# Designing a minibinder for LYR motif-containing protein 9

The target is LYR motif-containing protein 9 from Chlamydomonadales.

Target sequence: MSAPSTALALYRELLRQTKSLPKSTQTYYRHHIRQHYNSHRDEADPERVQHMLERARQDAQWILRKYAPK

Starting binder: SSQVVRIISLKILSAIKSGDEKAADKAVDAWIKVAKHASNPSKLTYKFLNAMDEAGDAVYDDPKGQEIFQKAREKFFEKVN

Computed backbone of the complex, before any changes:
């Protein structure tokens, strides 16, 4: 219905993905995800929301690529 | 220390907001050096991501600022393992 519900779905998925990370990385990255969501949860401009979500996706890809165990 | 990271954060934000590509590049180099020698690299990565969130938001509708922001962010991602 609104940008917050779309953003919430992404943040839930990102938090799920953190389970594959080493413990110290997991702790800090989960905190980053929560801060990002809380800082922008009231953003109403759809273009700004998409910008923020794309940045969050890119950060997640990098973190998982560099720190997830093989 | 945390004061060094805070100073670098302020420098990179200021450089990106002012469109100063050389200053932003220099600041991200400083951050990479700190991150590579940190006892807790994940903490430095977390702080970098938070600082870059602030910078990206600040220059959302500034094409030059966005270019500098993306270059700095990509450099950090490439250089820090």
């Amino acid at each position: 219905m609104s940008a917050p519900s779309t953003a919430l779905a992404l943040y839930r998925e990102l938090l799920r993905q953190t389970k594959s990370l080493p413990k110290s990385t997991q702790t800090y990255y989960r905190h980053h995800i929560r801060q990002h969501y809380n800082s922008h949860r009231d953003e109403a401009d759809p273009e700004r929301v998409q910008h923020m979500l794309e940045r969050a996706r890119q950060d997640a890809q990098w973190i998982l690529r560099k720190y997830a165990p093989k | 220390s945390s004061q060094v990271v805070r100073i670098i954060s302020l420098k990179i934000l200021s450089a990106i907001k002012s469109g100063d590509e050389k200053a932003a590049d220099k600041a991200v180099d400083a951050w990479i050096k700190v991150a590579k020698h940190a006892s807790n690299p994940s903490k430095l990565t977390y702080k970098f991501l938070n600082a870059m969130d602030e910078a990206g938001d600040a220059v959302y509708d500034d094409p030059k600022g966005q270019e500098i922001f993306q270059k700095a962010r990509e450099k950090f991602f490439e250089k820090v393992n």

All structures and binding outcomes here are computed predictions, not measurements.

## Step 1: S42F

After S42F, how well is the binder predicted to bind?

Result: Probably better than before. On binder helix 3, Ser42 hydrogen-bonds to target Thr25. Phenylalanine gives up that bond but still touches Thr25 and reaches the target's Tyr28, Tyr29, Ile63 and Tyr67. Covering this largely nonpolar patch seems to outweigh the hydrogen bonds lost here and elsewhere. S42F is kept.

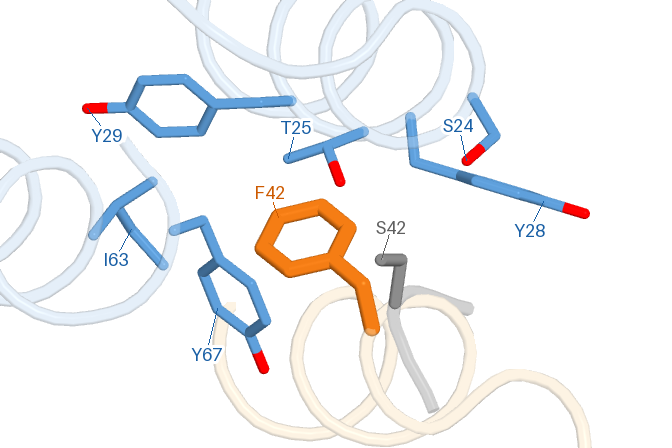
S42F, with the old side chain gray, the new one orange, and target residues including Thr25, Tyr28, Tyr29, Ile63 and Tyr67 blue. Here and below, any dashes link polar atoms that lie close in one sampled model; the text goes by what most predictions agree on, which may be fewer bonds.

## Step 2: D57S

With D57S, is predicted binding tightened or loosened?

Result: Greatly loosened. Binder Asp57, on helix 3, forms a salt bridge with target Arg55 and a hydrogen bond with target His40. Serine still hydrogen-bonds to the arginine, but loses the charge pairing and the histidine contact, which probably explains the drop. Asp57 stays.

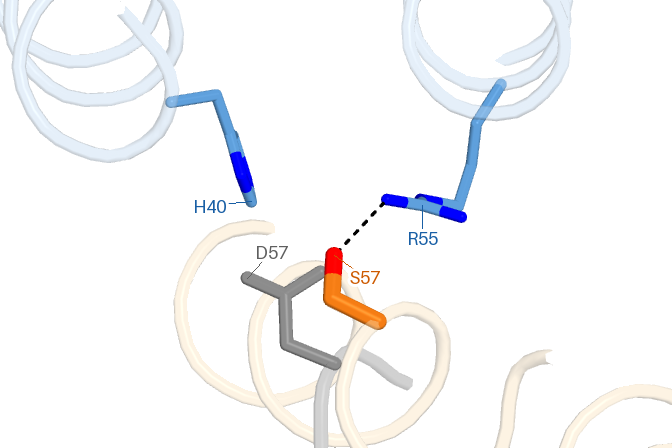
D57S beside target His40 and Arg55.

## Step 3: Y60K+F77V

Does Y60K+F77V leave modelled binding better or worse than in the best design so far?

Result: Far worse. The binder's loop residue Tyr60 rests against target Arg48 and His51, and its helix 4 residue Phe77 against target Trp62. The variant cannot be placed reliably, so neither lost ring can be singled out. Both substitutions are dropped.

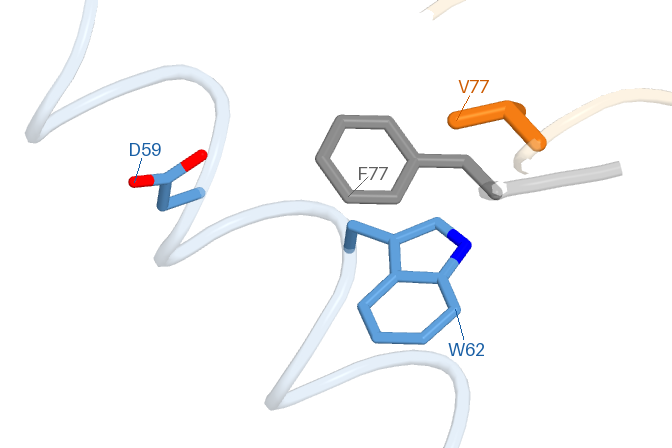
F77V laid onto the earlier pose, near target Asp59 and Trp62.

## Step 4: N40Q+K43V

How well is the binder expected to bind after N40Q+K43V?

Result: Probably less well. Binder loop position 40 grazes target Tyr28 before and after, and Val43 leans on that ring as Lys43 does. The cost may lie elsewhere, as binder Asn50 and Asp61 lose their links to target Gln35 and Arg48, respectively. Neither substitution is kept.

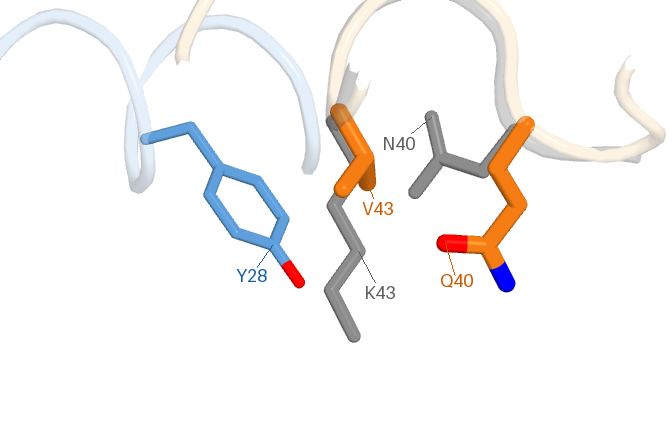
N40Q+K43V beside target Tyr28.

## Step 5: P41F+N81D

Does P41F+N81D tighten or loosen computed binding?

Result: It loosens it sharply. Binder Pro41 has no consistent target contact, while the binder's terminal Asn81 touches target Lys66. With no dependable model of the new complex, contacts cannot explain the loss. The pair is discarded.

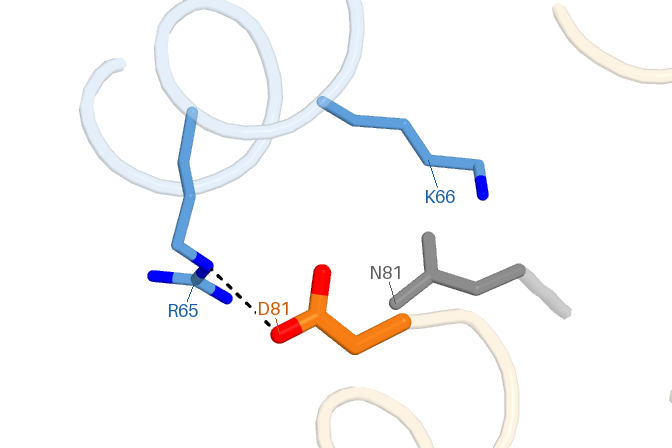
N81D near target Arg65 and Lys66.

## Step 6: F42Y+N81W

Is predicted binding better or worse with F42Y+N81W?

Result: Far worse. Binder Tyr42 touches target Ser24, Thr25 and Tyr67, but leaves Tyr28, Tyr29 and Ile63. Binder Trp81 retains the contact with target Lys66. The added hydroxyl may suit the nonpolar patch poorly, though the two effects cannot be separated. Both are dropped.

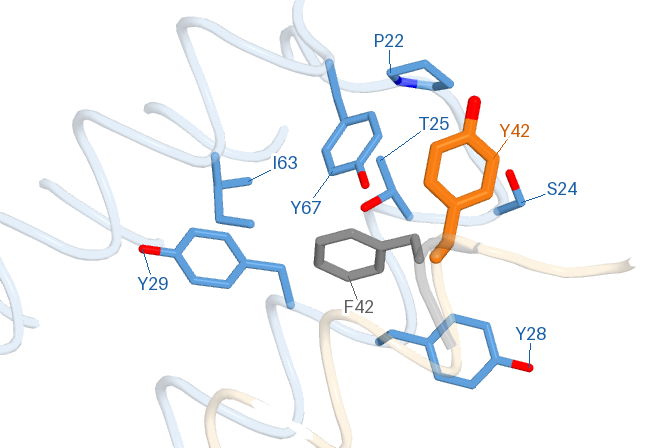
F42Y among target Ser24, Thr25, Tyr28, Tyr29, Ile63 and Tyr67.

## Step 7: R73Y

After R73Y, how well does the modelled binder bind?

Result: Probably much less well. From binder helix 4, Arg73 hydrogen-bonds to target Gln58 and forms a salt bridge with target Asp59. The tyrosine variant has no trustworthy placement, plausibly because a neutral ring cannot replace that charge pair. Arg73 stays.

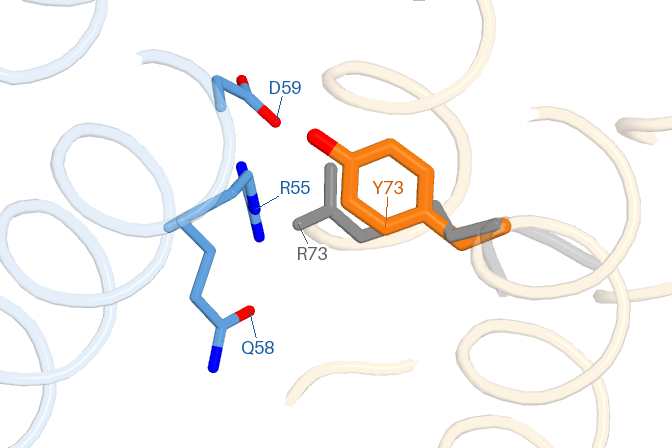
R73Y laid onto the earlier pose, near target Arg55, Gln58 and Asp59.

## Step 8: Y46L

With Y46L, is binding expected to tighten or loosen?

Result: To tighten. On binder helix 3, Tyr46 lies against target Tyr28, His31 and His32. Leucine trades His31 for target Tyr29, while several hydrogen bonds elsewhere come and go. A compact nonpolar side chain may fit better beside the patch that binder Phe42 covers. Y46L is carried forward.

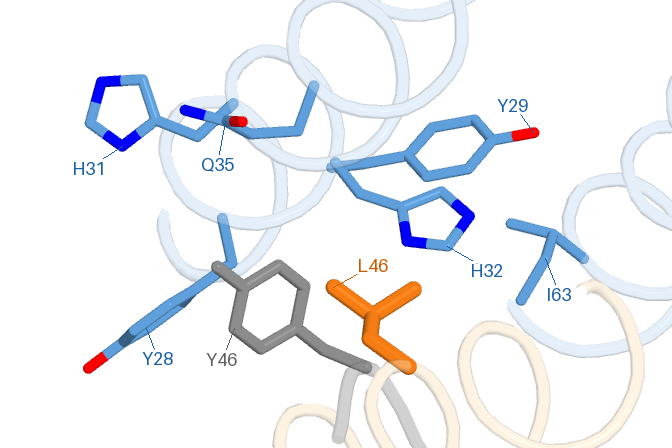
Y46L among target Tyr28, Tyr29, His31 and His32.

## Step 9: Y60F+N81Q

Does Y60F+N81Q make computed binding better or worse than in the best design so far?

Result: Better. Binder Phe60 still lies against target Glu47, Arg48 and His51, without tyrosine's hydrogen bond to Glu47. Binder Gln81 rests against target Lys66, replacing a backbone hydrogen bond. The hydroxyl appears dispensable, but the contacts do not explain the gain or show which substitution supplies it. Both are kept.

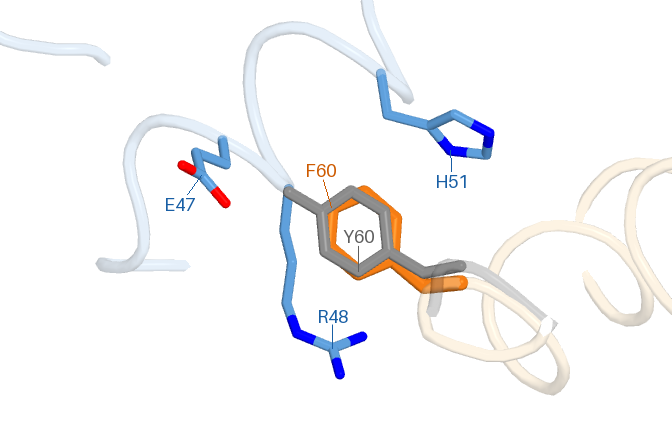
Y60F beside target Glu47, Arg48 and His51.

## Step 10: L46F+Q66P

After L46F+Q66P, how well is the binder predicted to bind?

Result: Probably far less well. Binder Leu46 meets target Tyr28, Tyr29 and His32, and binder Gln66 hydrogen-bonds to target His51. The variant's position is uncertain. Phenylalanine might crowd its site, or proline might distort helix 4. Neither is kept.

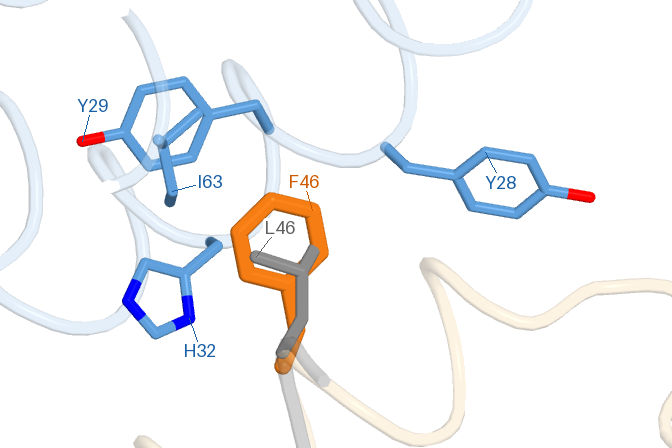
L46F laid onto the earlier pose, near target Tyr28, Tyr29, His32 and Ile63.

## Step 11: L46R

Does L46R tighten or loosen modelled binding?

Result: It loosens it greatly. Arginine still touches target Tyr28 and His32 but misses Tyr29. A charged group is probably costly where leucine offers a nonpolar surface to these rings. The binder keeps Leu46.

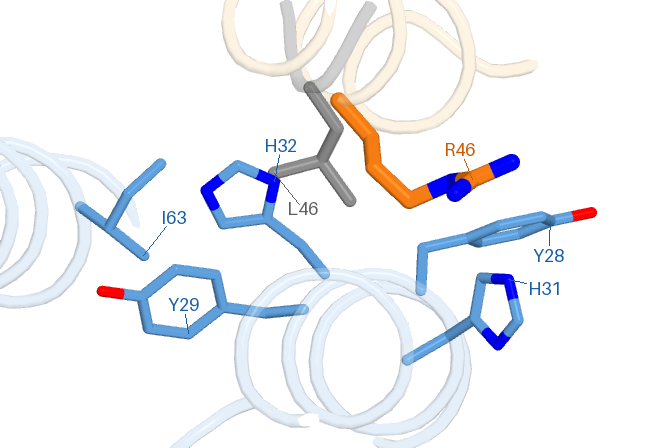
L46R among target Tyr28, Tyr29 and His32.

## Step 12: F77I

Is binding expected to be better or worse with F77I?

Result: Far worse. Isoleucine still touches target Trp62, but the backbone hydrogen bond to it disappears, as does the salt bridge between binder Asp61 and target Arg48. A branched side chain may be a poor substitute for a flat ring against tryptophan. The binder keeps Phe77.

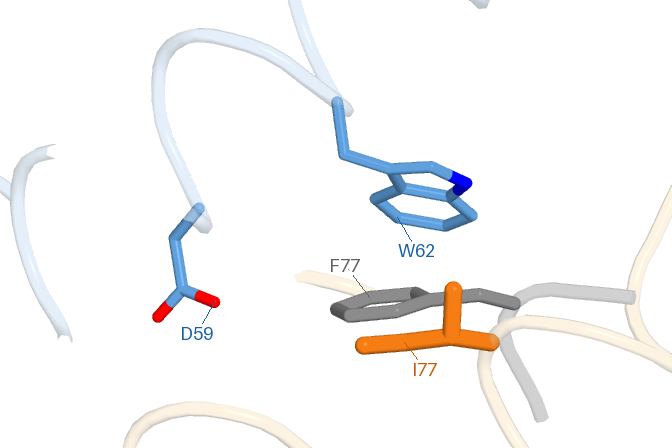
F77I beside target Asp59 and Trp62.

## Step 13: F60K

How well does the modelled binder bind after F60K?

Result: Probably much less well. The ring's contacts with target Glu47, Arg48 and His51 vanish, lysine finds no lasting partner, and the binder docks differently. This suggests that binder Phe60 anchors this end of the interface, and it stays.

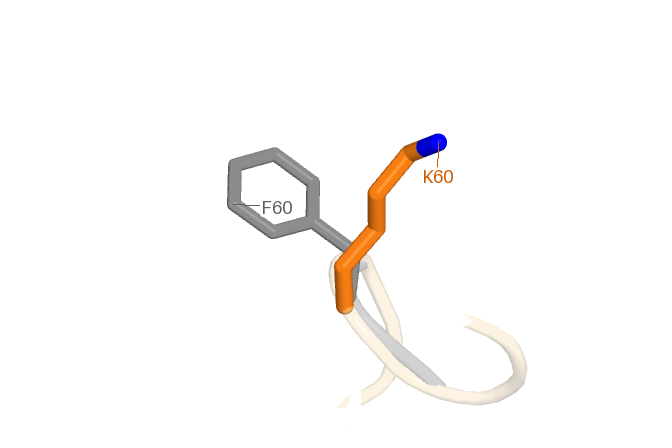
F60K, with the old binder laid onto the new pose and no target residue close enough to draw.

## Step 14: D53W+Q81Y

With D53W+Q81Y, is predicted binding tightened or loosened?

Result: Greatly loosened. On binder helix 3, Asp53 hydrogen-bonds to target His36 and His40 and pairs with Arg55's charge. Tryptophan touches these and target Met52 and Ala56, and bonds to target Asp59, but forfeits the histidine bonds and salt bridge. Binder position 81 still meets target Lys66. Broader contact may not repay the lost polar pairing, although Q81Y could contribute. Both are dropped.

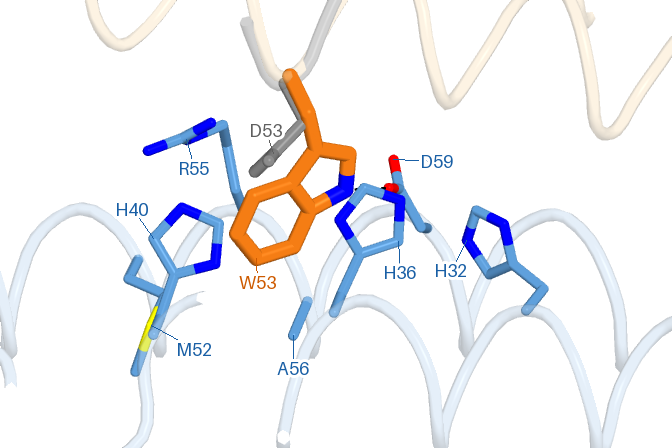
D53W among target His36, His40, Met52, Arg55 and Asp59.

## Step 15: F60W+R73D

Does F60W+R73D leave computed binding better or worse?

Result: Far worse. No reliable arrangement emerges. Aspartate would put a negative charge near target Asp59, binder Arg73's partner, and tryptophan may be too bulky beside target Arg48 and His51. Either could be responsible, and neither is kept.

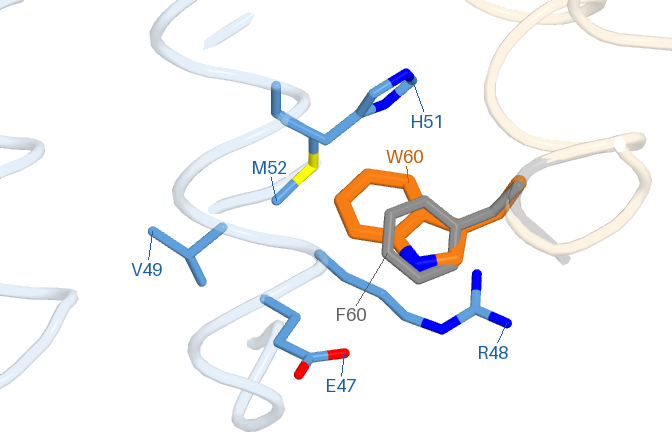
F60W laid onto the earlier pose, near target Glu47, Arg48 and His51.

## Step 16: R73E

After R73E, how well is the binder expected to bind?

Result: Probably far less well. Binder Arg73 engages target Gln58 and Asp59, whereas the glutamate variant cannot be docked with confidence. Together with R73Y, this points to a need for positive charge here. Arginine stays.

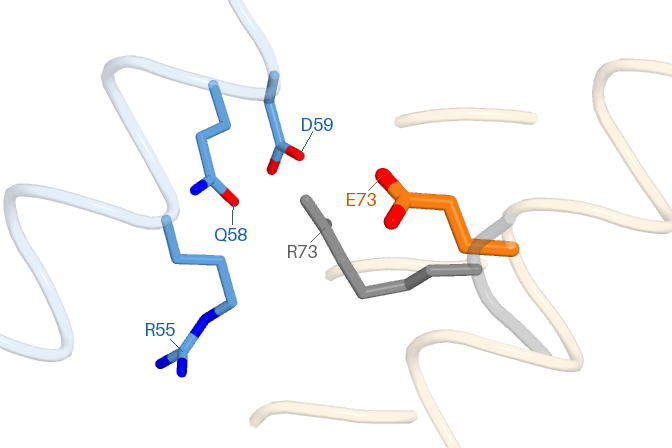
R73E laid onto the earlier pose, near target Arg55, Gln58 and Asp59.

## Step 17: F42T+F77L

Does F42T+F77L tighten or loosen predicted binding?

Result: It loosens it sharply. Binder Thr42 offers only a hydrogen bond to target Tyr67 in place of the ring's broad coverage. Binder Leu77 keeps its contacts with target Trp62, but the binder shifts. Either missing ring could matter, and the pair is discarded.

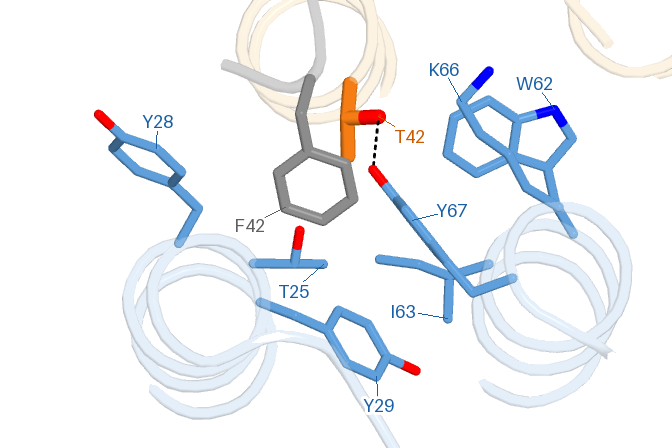
F42T among target Thr25, Tyr28, Tyr29, Ile63 and Tyr67.

## Step 18: M52L+F60R

Is modelled binding better or worse with M52L+F60R?

Result: Far worse. Binder position 52 loses only a glancing contact with target Arg55. Binder Arg60 sits against the similarly charged target Arg48, and the binder's Asp57 and Asp61 lose their salt bridges. Repulsion is a plausible cause, though M52L may share the blame. Both are dropped.

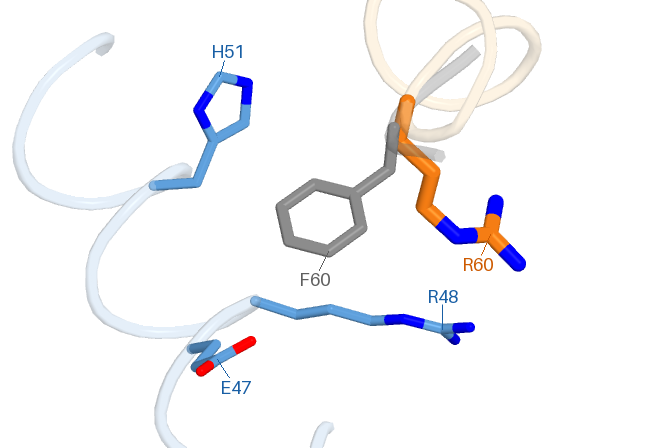
F60R beside target Glu47, Arg48 and His51.

## Step 19: F77L

After F77L alone, how well is the binder predicted to bind?

Result: Probably much less well. Leucine loses hold of target Trp62, the binder shifts, and contacts with target His32, Arg55 and Gln58 are lost. As with isoleucine, nonpolar character alone seems insufficient. The binder keeps Phe77.

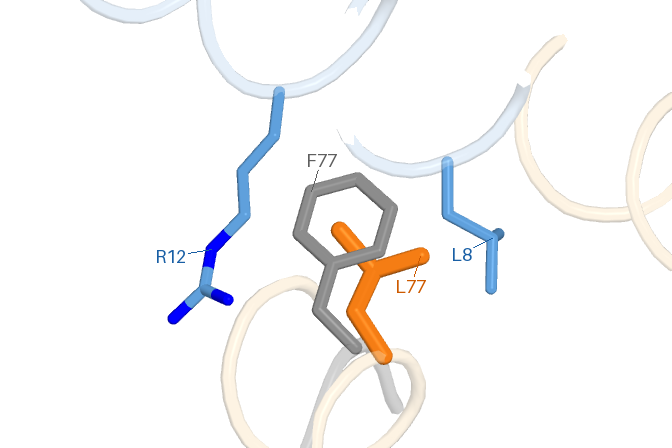
F77L, with the old binder laid onto the new pose, near target Leu8 and Arg12.

## What does this target want from a binder?

The best design overall carries S42F+Y46L+Y60F+N81Q. It is predicted to bind far better than the start, with a confidently modelled interface.

Final binder: SSQVVRIISLKILSAIKSGDEKAADKAVDAWIKVAKHASNPFKLTLKFLNAMDEAGDAVFDDPKGQEIFQKAREKFFEKVQ

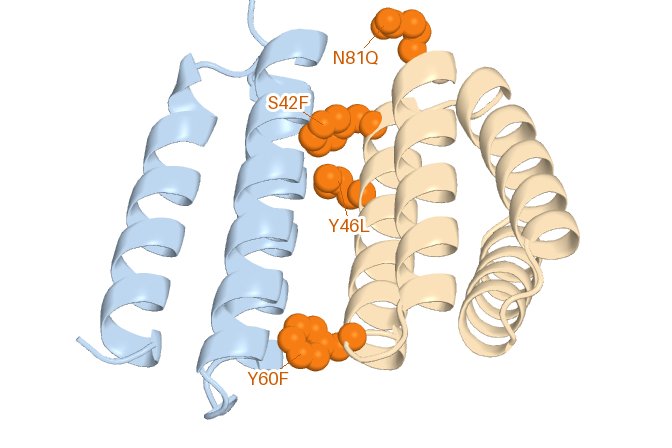
The final complex, with the target pale blue, the binder pale orange and the side chains changed by S42F+Y46L+Y60F+N81Q as orange spheres.

The predictions favor well-fitted nonpolar side chains. Binder Phe42 and the smaller Leu46 cover the patch around target Tyr28 and Tyr29, binder Phe60 lies along target Glu47, Arg48 and His51, and binder Phe77 meets target Trp62.

They also favor matched charges: binder Asp53 and Asp57 facing target Arg55 and His40, binder Asp61 facing target Arg48, and binder Arg73 facing target Asp59. Of these, only binder positions 57 and 73 are tested alone. The contribution of binder Gln81 is also unresolved.

The predictions argue against positive charges at binder positions 46 and 60, aliphatic replacements at 77, and removing the charge at 57 or 73. Polar groups at 42 also look unfavorable, though the tyrosine and threonine evidence comes from paired substitutions.